Interviewer: The target is an ABM domain-containing protein from Bacteria.
Target sequence: MYAVFRETTYAPERPIQDAPEFVEFDRLHAGRPGYRGTVVTDVGDGRHLTMTLWATADDMHAAREALGPAIGKLLGPLMTAPSVLLGTGPVVVNDLLEAAAADGDIR
Starting antibody Fv, heavy chain (HC) then light chain (LC): VH: QVQLQESGPGLVAPSQSLSITCTVSGFSLTDYAVNWVRQPPGKGLEWLGMILFNDIKLYNSALKSRLSISKDNSKSQVFLKMNSLHTDDTARYYCARSLQEDLDYWGQGTTLTVSS VL: DIVLTQSPASLSASVGETVTITCRASGNVNSALAWYQQKQGKSPQLLVYYASKLADGVPSRFSGSGSGTQYSLKINSLQPEDFGSYYCQHARNFLWTFGGGTKLEIK

Modelled complex:
């Protein structure tokens, strides 16, 4: 499992989770092969810290290539600063795997 | 096919202004950022600035007071303007596309000579 | 500002040799580091991004590695077309900077 951490700054006047453009981007993002989840945290002044989990580093790189135009088209109008890569690497500890169990048919 | 092509004046006198146009094809300026990079003769690469898909502009801090980047999305053109030229501004000027942190496609560059 | 220091500044090698070029950052660039090849009289071309991912069409004899402040480009079994200049570049924060370059010449 591989993670990518980014900081993205959006216009602070409205919650991004309510913007149709963000919702559509999130849908496209979640549809990529190897997607394992995203956490987006509002840390003030429009700054959002994003962690995205991928099954493999190759899945992450393929998603970057496939979603490039969608970032410009959908997220671009919401952004007030360039996105910044904070880090990327293999996941060495993950205590957040409950989402994978929830996808199964578990009683 | 992604392409970028620079066009500029070639020769300019000191203290005048530079205007270079980058014409792009094979992608939309609403989807990708365009960067300006220069290379003095026999020297390395220097990043000048960029314009993002949403018109956010960033500049090299050492040159910021002299630089202006703009674009026309409908014409697929990006413009670099630089004021108060010195002979040290003699260089090959490139435009290059970026999506995030790297410059994946480059133009051929256009040479600017600043000479009296 | 983060400064990139490449070494060596120049290098002579024969076809078939293996070479390594280094890029030291004055601060952590979070693997937001790319490598470019510039053949004489030509524009730069992207070789590596995210420190270690080969760009499309780049031969597997090229490899990038490193993290934090220390990065390397390795070229196995040099070919005649590999001679030229190599630049590292970081994209940390909103300031992009190139290293000073390494000229690779035929011995």
């Amino acid at each position: 499992m591989y993670a990518v951490f980014r900081e993205t700054t959006y216009a602070p006047e409205r919650p991004i989770q309510d913007a149709p453009e963000f919702v559509e981007f999130d849908r496209l993002h979640a549809g990529r092969p190897g997607y394992r989840g995203t956490v987006v945290t509002d840390v003030g002044d429009g700054r959002h810290l994003t962690m995205t989990l991928w099954a493999t580093a190759d899945d992450m790189h393929a998603a970057r290539e496939a979603l490039g135009p969608a970032i410009g088209k959908l997220l671009g109008p919401l952004m007030t600063a360039p996105s910044v890569l904070l880090g990327t690497g293999p996941v060495v500890v993950n205590d957040l795997l409950e989402a994978a169990a929830a996808d199964g048919d578990i009683r | 096919q992604v392409q970028l092509q620079e066009s500029g004046p070639g020769l300019v006198a000191p203290s005048q202004s530079l205007s270079i146009t980058c014409t792009v094809s094979g992608f939309s300026l609403t989807d990708y950022a365009v960067n300006w990079v220069r290379q003095p003769p026999g020297k390395g690469l220097e990043w000048l600035g960029m314009i993002l898909f949403n018109d956010i502009k960033l500049y090299n801090s050492a040159l910021k007071s002299r630089l202006s980047i703009s674009k026309d999305n409908s014409k697929s053109q990006v413009f670099l303007k630089m004021n108060s030229l010195h002979t040290d501004d003699t260089a090959r000027y490139y435009c290059a596309r970026s999506l995030q942190e790297d410059l994946d496609y480059w133009g051929q560059g256009t040479t600017l000579t600043v000479s009296s | 500002d983060i400064v990139l220091t490449q070494s060596p500044a120049s290098l002579s090698a024969s076809v078939g040799e293996t070479v390594t070029i280094t890029c030291r950052a004055s601060g952590n660039v979070n693997s937001a580091l790319a490598w470019y090849q510039q053949k004489q009289g030509k524009s730069p071309q992207l070789l590596v991004y995210y420190a270690s991912k080969l760009a499309d069409g780049v031969p597997s004899r090229f490899s990038g590695s490193g993290s934090g402040t220390q990065y390397s480009l390795k070229i196995n079994s040099l070919q005649p077309e590999d001679f030229g200049s190599y630049y590292c570049q970081h994209a940390r924060n909103f300031l992009w900077t190139f290293g000073g370059g390494t000229k690779l010449e035929i011995k």
Both the structures and the outcomes discussed here are computed: "better" and "worse" reflect predicted interface scores, not measured affinities. Take HC F53G first. Is it beneficial for engaging the target?

Designer: It is predicted to be inconsequential, so the starting design stays the best design so far. Counting sequentially along each chain, Phe53 sits in CDR-H2, where its ring rests against the target's Gly72, Gly76 and Met79. Glycine has no side chain to do that, and the contact disappears. The likely reading is that this aromatic contact contributes little by itself. LC Phe94 also picks up a contact with the target's Ala81, which may offset some of the loss.

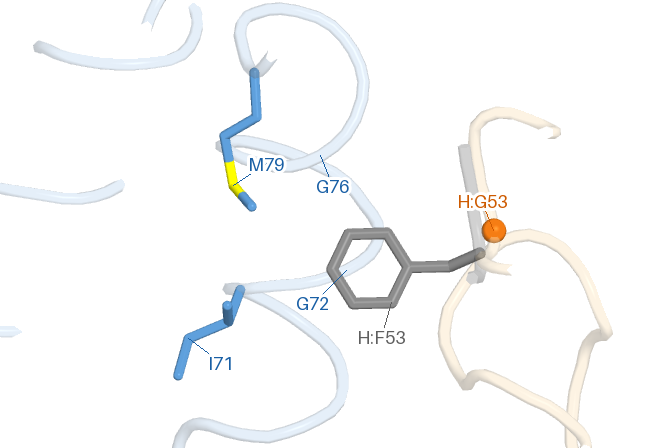
HC F53G, with the old side chain in gray, the new residue in orange and the target's Ile71, Gly72, Gly76 and Met79 in blue. Each close-up shows one of several predicted models, with close polar atoms joined by dashes; a bond that most other predictions lack is treated as absent in the text.

Interviewer: Next is LC S31T. What is its binding consequence?

Designer: None, by prediction, and the replacement is not kept. Ser31 is in CDR-L1, with only marginal contact to the target's Leu85 and Thr88. Threonine keeps the hydroxyl and adds a methyl group, yet its own contacts remain marginal, now including Gly87. LC Tyr50 gains a contact with Thr88. So small a change in size plausibly leaves the interface much as it was.

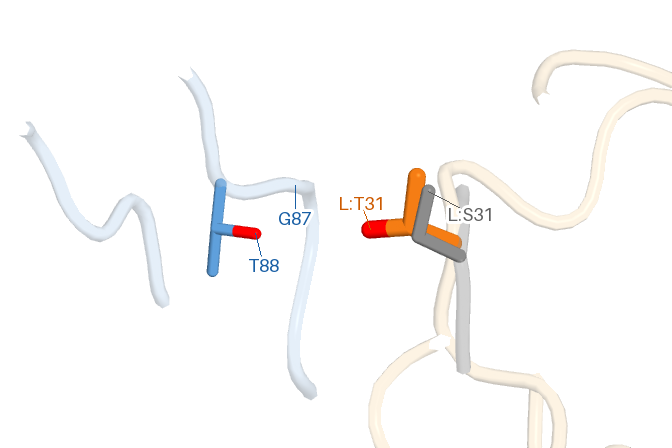
LC S31T beside the target's Gly87 and Thr88.

Interviewer: Four replacements together now: HC F53I/L99K with LC N30V/F94Y. Affinity-enhancing, affinity-reducing or neutral?

Designer: Affinity-reducing, and the predicted drop is large, so none of the four is kept. In the best design so far, HC Phe53 touches Gly72, Gly76 and Met79, while HC Leu99, in CDR-H3, touches Gly68. LC Asn30 hydrogen-bonds to the backbone of Leu86, and LC Phe94, in CDR-L3, lies against Pro82 and Val84. With all four changed, the model gives no reliable placement of the binder, so there are no new contacts to compare. Valine cannot replace asparagine's side-chain hydrogen bond, which may contribute, but the blame can't be divided among the four.

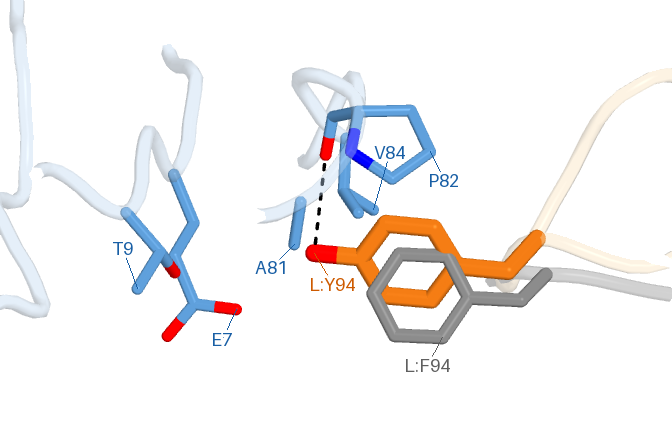
LC F94Y, with the target's Glu7, Thr9, Ala81, Pro82 and Val84.

Interviewer: HC I56F comes alone. Is it a poorer binder than the best design so far?

Designer: Yes, a much poorer one by prediction, and isoleucine stays. Ile56, in CDR-H2, sits against Thr80 and Ala81 in a target loop. With phenylalanine there, the binder's placement is no longer dependable. Phenylalanine is also nonpolar, so the problem may be its larger, flat ring rather than any loss of greasy character.

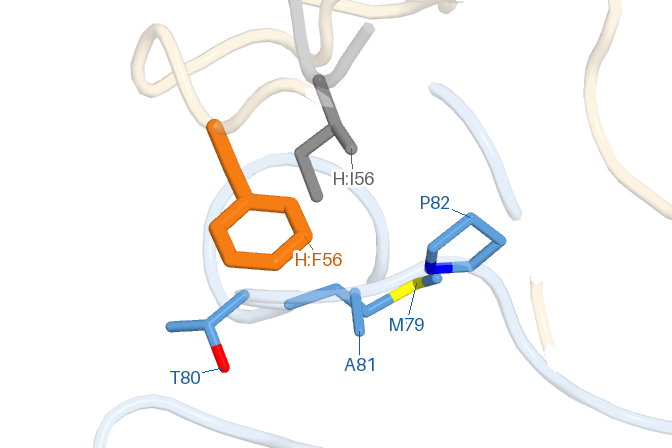
HC I56F near the target's Met79, Thr80, Ala81 and Pro82.

Interviewer: Another set of four: HC D102E with LC N30G/S31T/F94T. True or false: it would favor binding to the target?

Designer: True, according to the predictions. All four carry forward, and this becomes the best design so far. In CDR-H3, Glu102 keeps the salt bridge that Asp102 makes with the target's Arg64, and neighboring HC Glu101 now reaches Arg64 as well as Arg6. In CDR-L1, Thr31 hydrogen-bonds to both the backbone and the side chain of Thr88. LC Tyr50 adds a hydrogen bond to Arg64 and a contact with Thr88.

There are costs: Gly30 gives up the hydrogen bond to Leu86, and Thr94 keeps Pro82 but loses Val84. The added polar and charged contacts may outweigh them. S31T alone is neutral on the starting design, and the other three aren't isolated, so the credit belongs to the set.

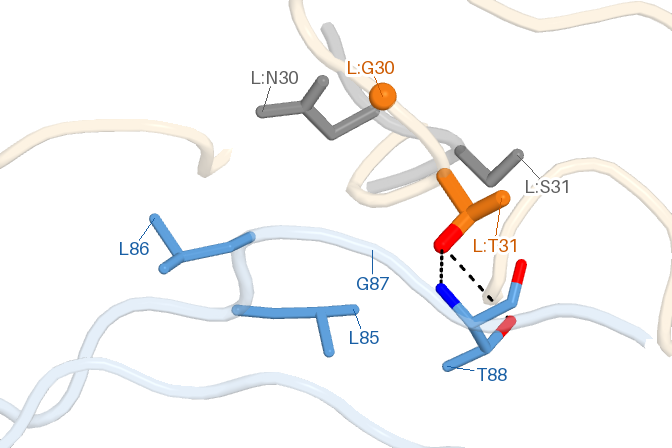
LC N30G and S31T facing the target's Leu85, Leu86, Gly87 and Thr88.

Interviewer: On that design, HC I56T is paired with LC Y50F. How would the pair fare?

Designer: Likely worse than the best design so far, so neither is kept. Ile56 now touches Pro82 as well as Thr80 and Ala81, and threonine holds none of them steadily. In CDR-L2, Phe50 keeps all of Tyr50's packing, against Met60, His61, Arg64, Leu85 and Thr88, but without the hydroxyl it loses the hydrogen bond to Arg64. The smaller, more polar threonine seems a poor stand-in for isoleucine, though the pair doesn't show how much each change costs.

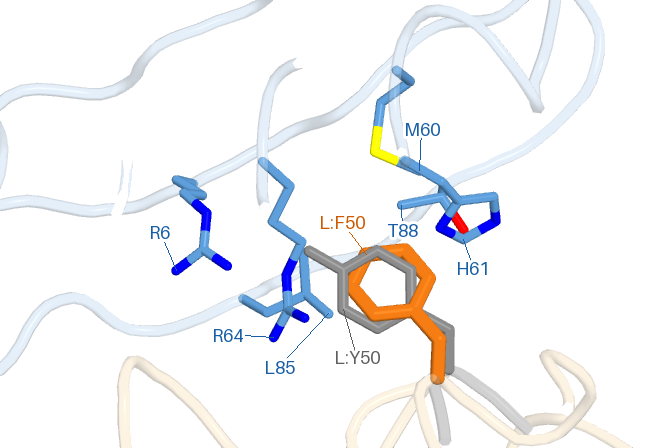
LC Y50F with the target's Arg6, Met60, His61, Arg64, Leu85 and Thr88.

Interviewer: Position 50 again, with its neighbor: LC Y50L/K53Q. Beneficial?

Designer: No, inconsequential by prediction, and the best design so far is unchanged. Leu50 retains only the packing on Arg64, a clear loss of contact. Gln53, also in CDR-L2, still touches His61 as Lys53 does, and adds a hydrogen bond to it. That new bond may compensate for what the smaller leucine gives up, but the two changes aren't tested separately.

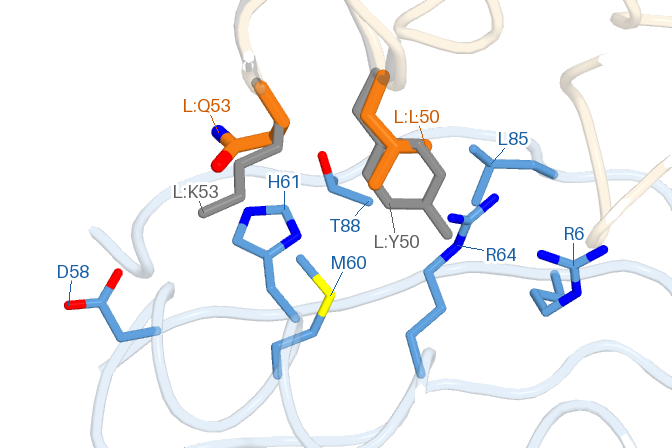
LC Y50L and K53Q, with the target's Arg6, Asp58, Met60, His61, Arg64, Leu85 and Thr88.

Interviewer: HC T30F/E101N. A verdict on the consequence?

Designer: Decline, and a steep one in the predictions, so both are dropped. Thr30, in CDR-H1, makes only slight contact with Gly72 and Lys73. Glu101, in CDR-H3, does far more: it forms salt bridges with Arg6 and Arg64 and packs on Leu85. The changed design has no trustworthy modelled placement. Asparagine is uncharged and cannot form those salt bridges, a plausible cause, but the bulky phenylalanine at 30 could share the blame.

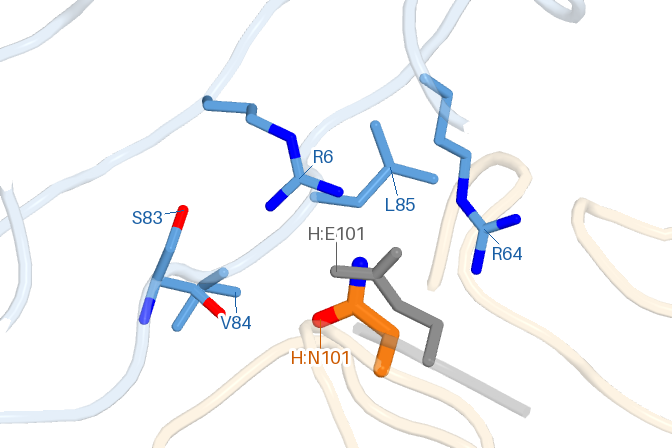
HC E101N by the target's Arg6, Arg64, Ser83, Val84 and Leu85.

Interviewer: HC E102Y, alone. How do you classify it?

Designer: Affinity-reducing, as predicted, so glutamate stays at 102. Tyrosine exchanges the salt bridge with Arg64 for a hydrogen bond to Glu65. Other contacts go too: HC Glu101 loses its salt bridge with Arg64, LC Thr31 its hydrogen bond to the backbone of Thr88, and LC Tyr50 its contact with Thr88. An acid suits a spot beside an arginine, and neutral tyrosine can't supply that charge.

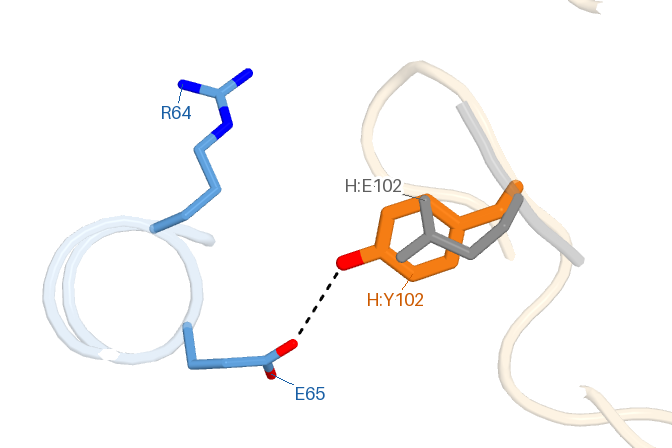
HC E102Y next to the target's Arg64 and Glu65.

Interviewer: HC I56F returns, this time on the improved design. Is it a poorer binder here?

Designer: Yes, poorer by prediction, and it is not kept. Here the placement is clear, and Phe56 touches the same three residues as Ile56: Thr80, Ala81 and Pro82. The contact list therefore doesn't explain the decline. Together with the earlier result on the starting design, it suggests that the ring is simply a worse fit than isoleucine's compact side chain.

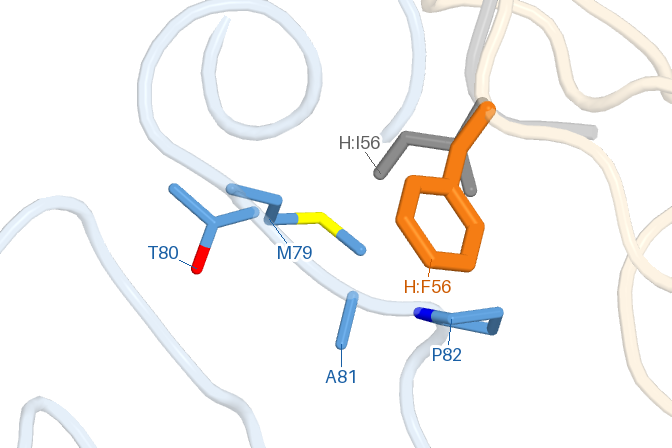
HC I56F on the improved design, with the target's Met79, Thr80, Ala81 and Pro82.

Interviewer: HC L52E. True or false: it would favor binding?

Designer: False; it is predicted to disfavor binding strongly, and leucine remains. Leu52, in CDR-H2, lies against Pro82. Glutamate still touches that proline, and HC Glu101 even gains a hydrogen bond to the backbone of Leu85. The likely trouble is polarity: a charged side chain gains little from a nonpolar proline and pays a price for being pressed against it.

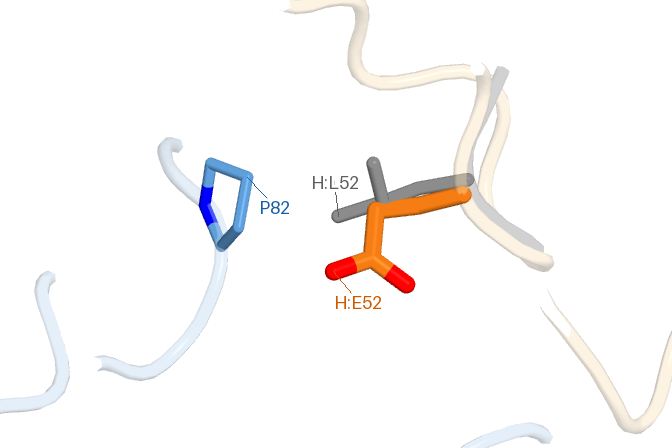
HC L52E against the target's Pro82.

Interviewer: HC D104N, in CDR-H3. How would it fare?

Designer: Likely better than the best design so far, so it carries forward and sets the new standard. Neither Asp104 nor Asn104 has a steady contact with the target, and no other contact change accounts for the gain. The swap removes a negative charge at nearly constant size, but how that helps is not visible in the interface.

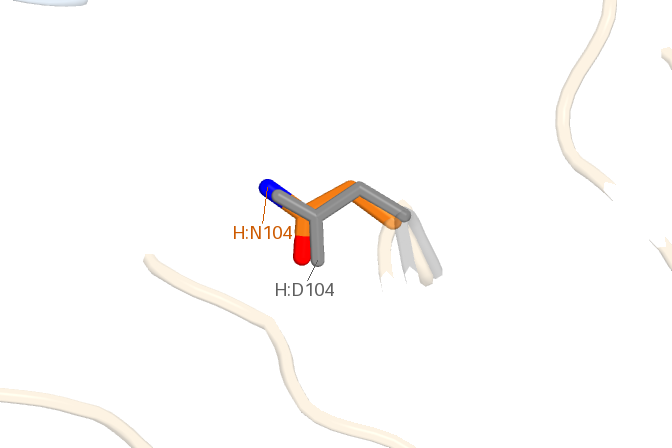
HC D104N, with no target residue close enough to be drawn.

Interviewer: HC Q100E with LC K53T. Beneficial?

Designer: No, the pair is predicted to be detrimental, and neither is kept. Gln100, in CDR-H3, hydrogen-bonds to Arg64. Glu100 forms salt bridges with both Arg6 and Arg64, which looks like a gain, but HC Glu101 loses its own salt bridge with Arg64. Thr53 still packs on His61 and adds a hydrogen bond to it. One inference is that a third neighboring acid competes for the same arginines instead of adding to the attraction. The share due to K53T is unknown.

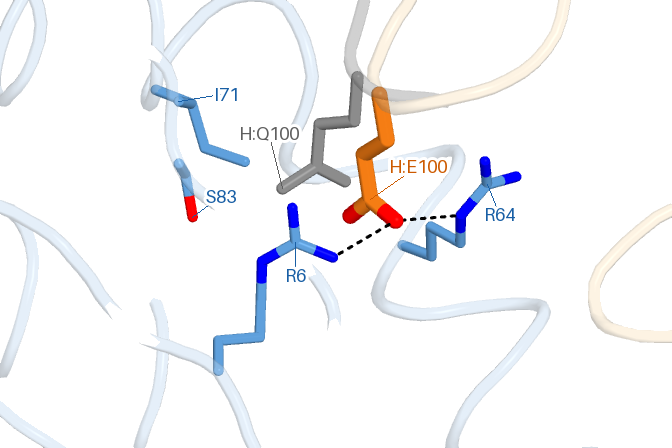
HC Q100E with the target's Arg6, Arg64, Ile71 and Ser83.

Interviewer: HC L58K with LC A32V. The consequence?

Designer: Decline, again a large one by prediction, so both are rejected. Leu58, in CDR-H2, packs on Pro82, and Ala32, in CDR-L1, packs on Leu85. Both replacements keep those contacts. Elsewhere, HC Asn54 loses a hydrogen bond to the backbone of Met79, and LC Arg92 loses its contact with Leu86. Lysine's charge is a doubtful match for a proline, but the pair can't show which change does the harm.

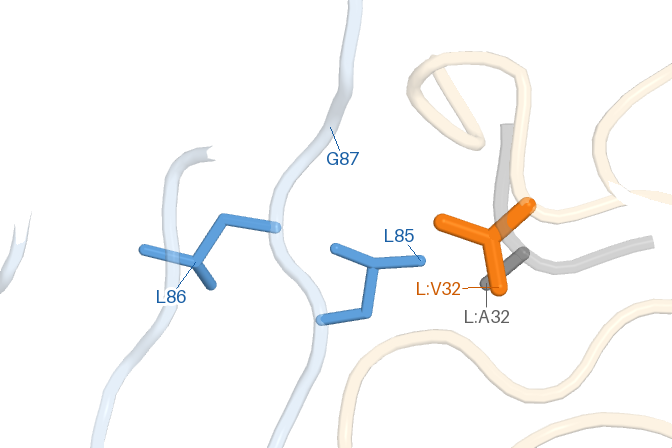
LC A32V by the target's Leu85, Leu86 and Gly87.

Interviewer: LC Y49Q, a framework position. How do you classify it?

Designer: Affinity-reducing in the predictions, so tyrosine stays. Tyr49 packs on Arg64 and hydrogen-bonds to Glu65. Gln49 loses that bond and has only a faint contact with Arg64. HC Leu99 also shifts from Gly68 to Glu65, and HC Asn54 loses its bond to the backbone of Met79. Glutamine is polar but lacks the broad aromatic ring, which probably matters beside Arg64.

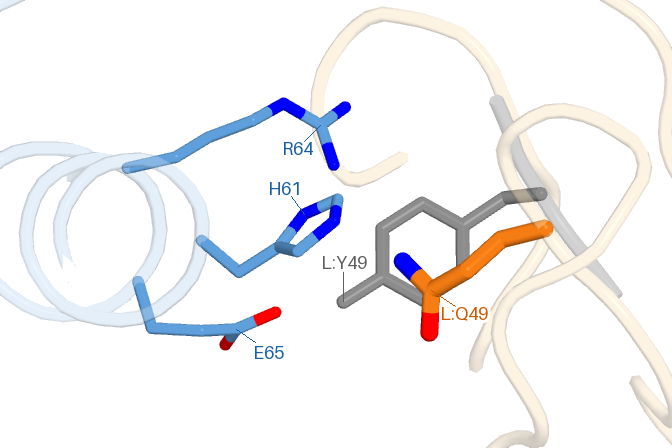
LC Y49Q near the target's His61, Arg64 and Glu65.

Interviewer: HC F53G comes back, now with LC L95P. Is this a poorer binder than the best design so far?

Designer: No, it is predicted to be a better one, and both replacements are kept. Gly53 again gives up the contacts with Gly72, Gly76 and Met79. In CDR-L3, neither Leu95 nor Pro95 steadily touches the target. HC Leu99 gains a contact with Arg64, while LC Thr94 loses Pro82. These contacts don't clearly explain the gain. Proline may stiffen its loop, but L95P isn't tested alone, so the credit stays with the pair.

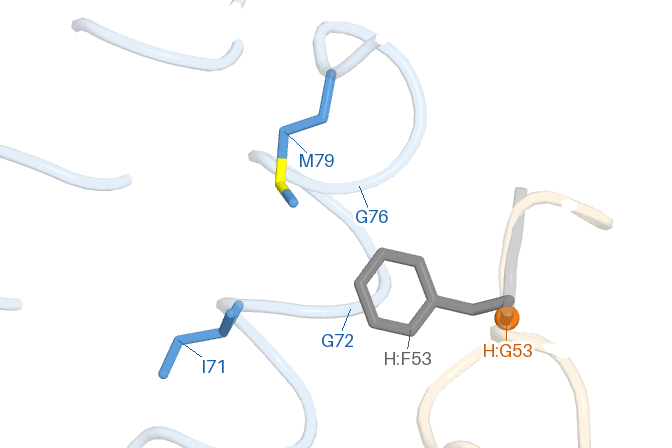
HC F53G on the later design, with the target's Ile71, Gly72, Gly76 and Met79.

Interviewer: Where does that leave the best design overall?

Designer: It is this last one, carrying HC F53G/D102E/D104N and LC N30G/S31T/F94T/L95P. It is predicted to be far better than the start, though whether it really binds is unknown.
Final sequence: VH: QVQLQESGPGLVAPSQSLSITCTVSGFSLTDYAVNWVRQPPGKGLEWLGMILGNDIKLYNSALKSRLSISKDNSKSQVFLKMNSLHTDDTARYYCARSLQEELNYWGQGTTLTVSS VL: DIVLTQSPASLSASVGETVTITCRASGNVGTALAWYQQKQGKSPQLLVYYASKLADGVPSRFSGSGSGTQYSLKINSLQPEDFGSYYCQHARNTPWTFGGGTKLEIK

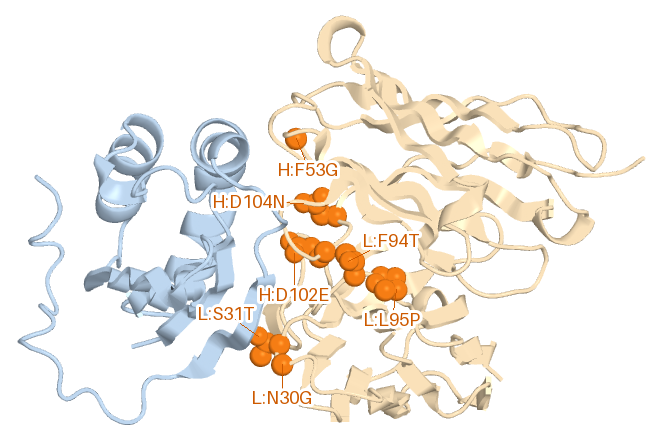
The whole final complex, with the target in pale blue, the binder in pale orange and the side chains that differ from the start as orange spheres.

Interviewer: So what does this target want from a binder?

Designer: The predictions favor acids facing the target's Arg64 and Arg6. At HC 102, aspartate and glutamate both pair with Arg64, while tyrosine is worse. HC Glu101 looks important too, although its replacement is tried only alongside T30F. More acid isn't automatically better, as the pair containing Q100E suggests.

Around Thr80, Ala81 and Pro82, they favor compact, nonpolar side chains. Keep isoleucine at HC 56, where phenylalanine loses on two backgrounds and threonine loses in a pair. Keep leucine at HC 52 and avoid glutamate there. Leucine also looks sensible at HC 58, with the doubt that L58K is tested only with A32V.

On the light chain, keep Tyr49 for Arg64 and Glu65. Tyr50 makes many contacts but may tolerate change, since leucine is neutral when paired with K53Q. Threonine at 31 can hydrogen-bond to Thr88, though alone it is neutral on the starting design.

Finally, contact counts can mislead. The ring at HC 53 appears dispensable, and D104N helps without touching the target.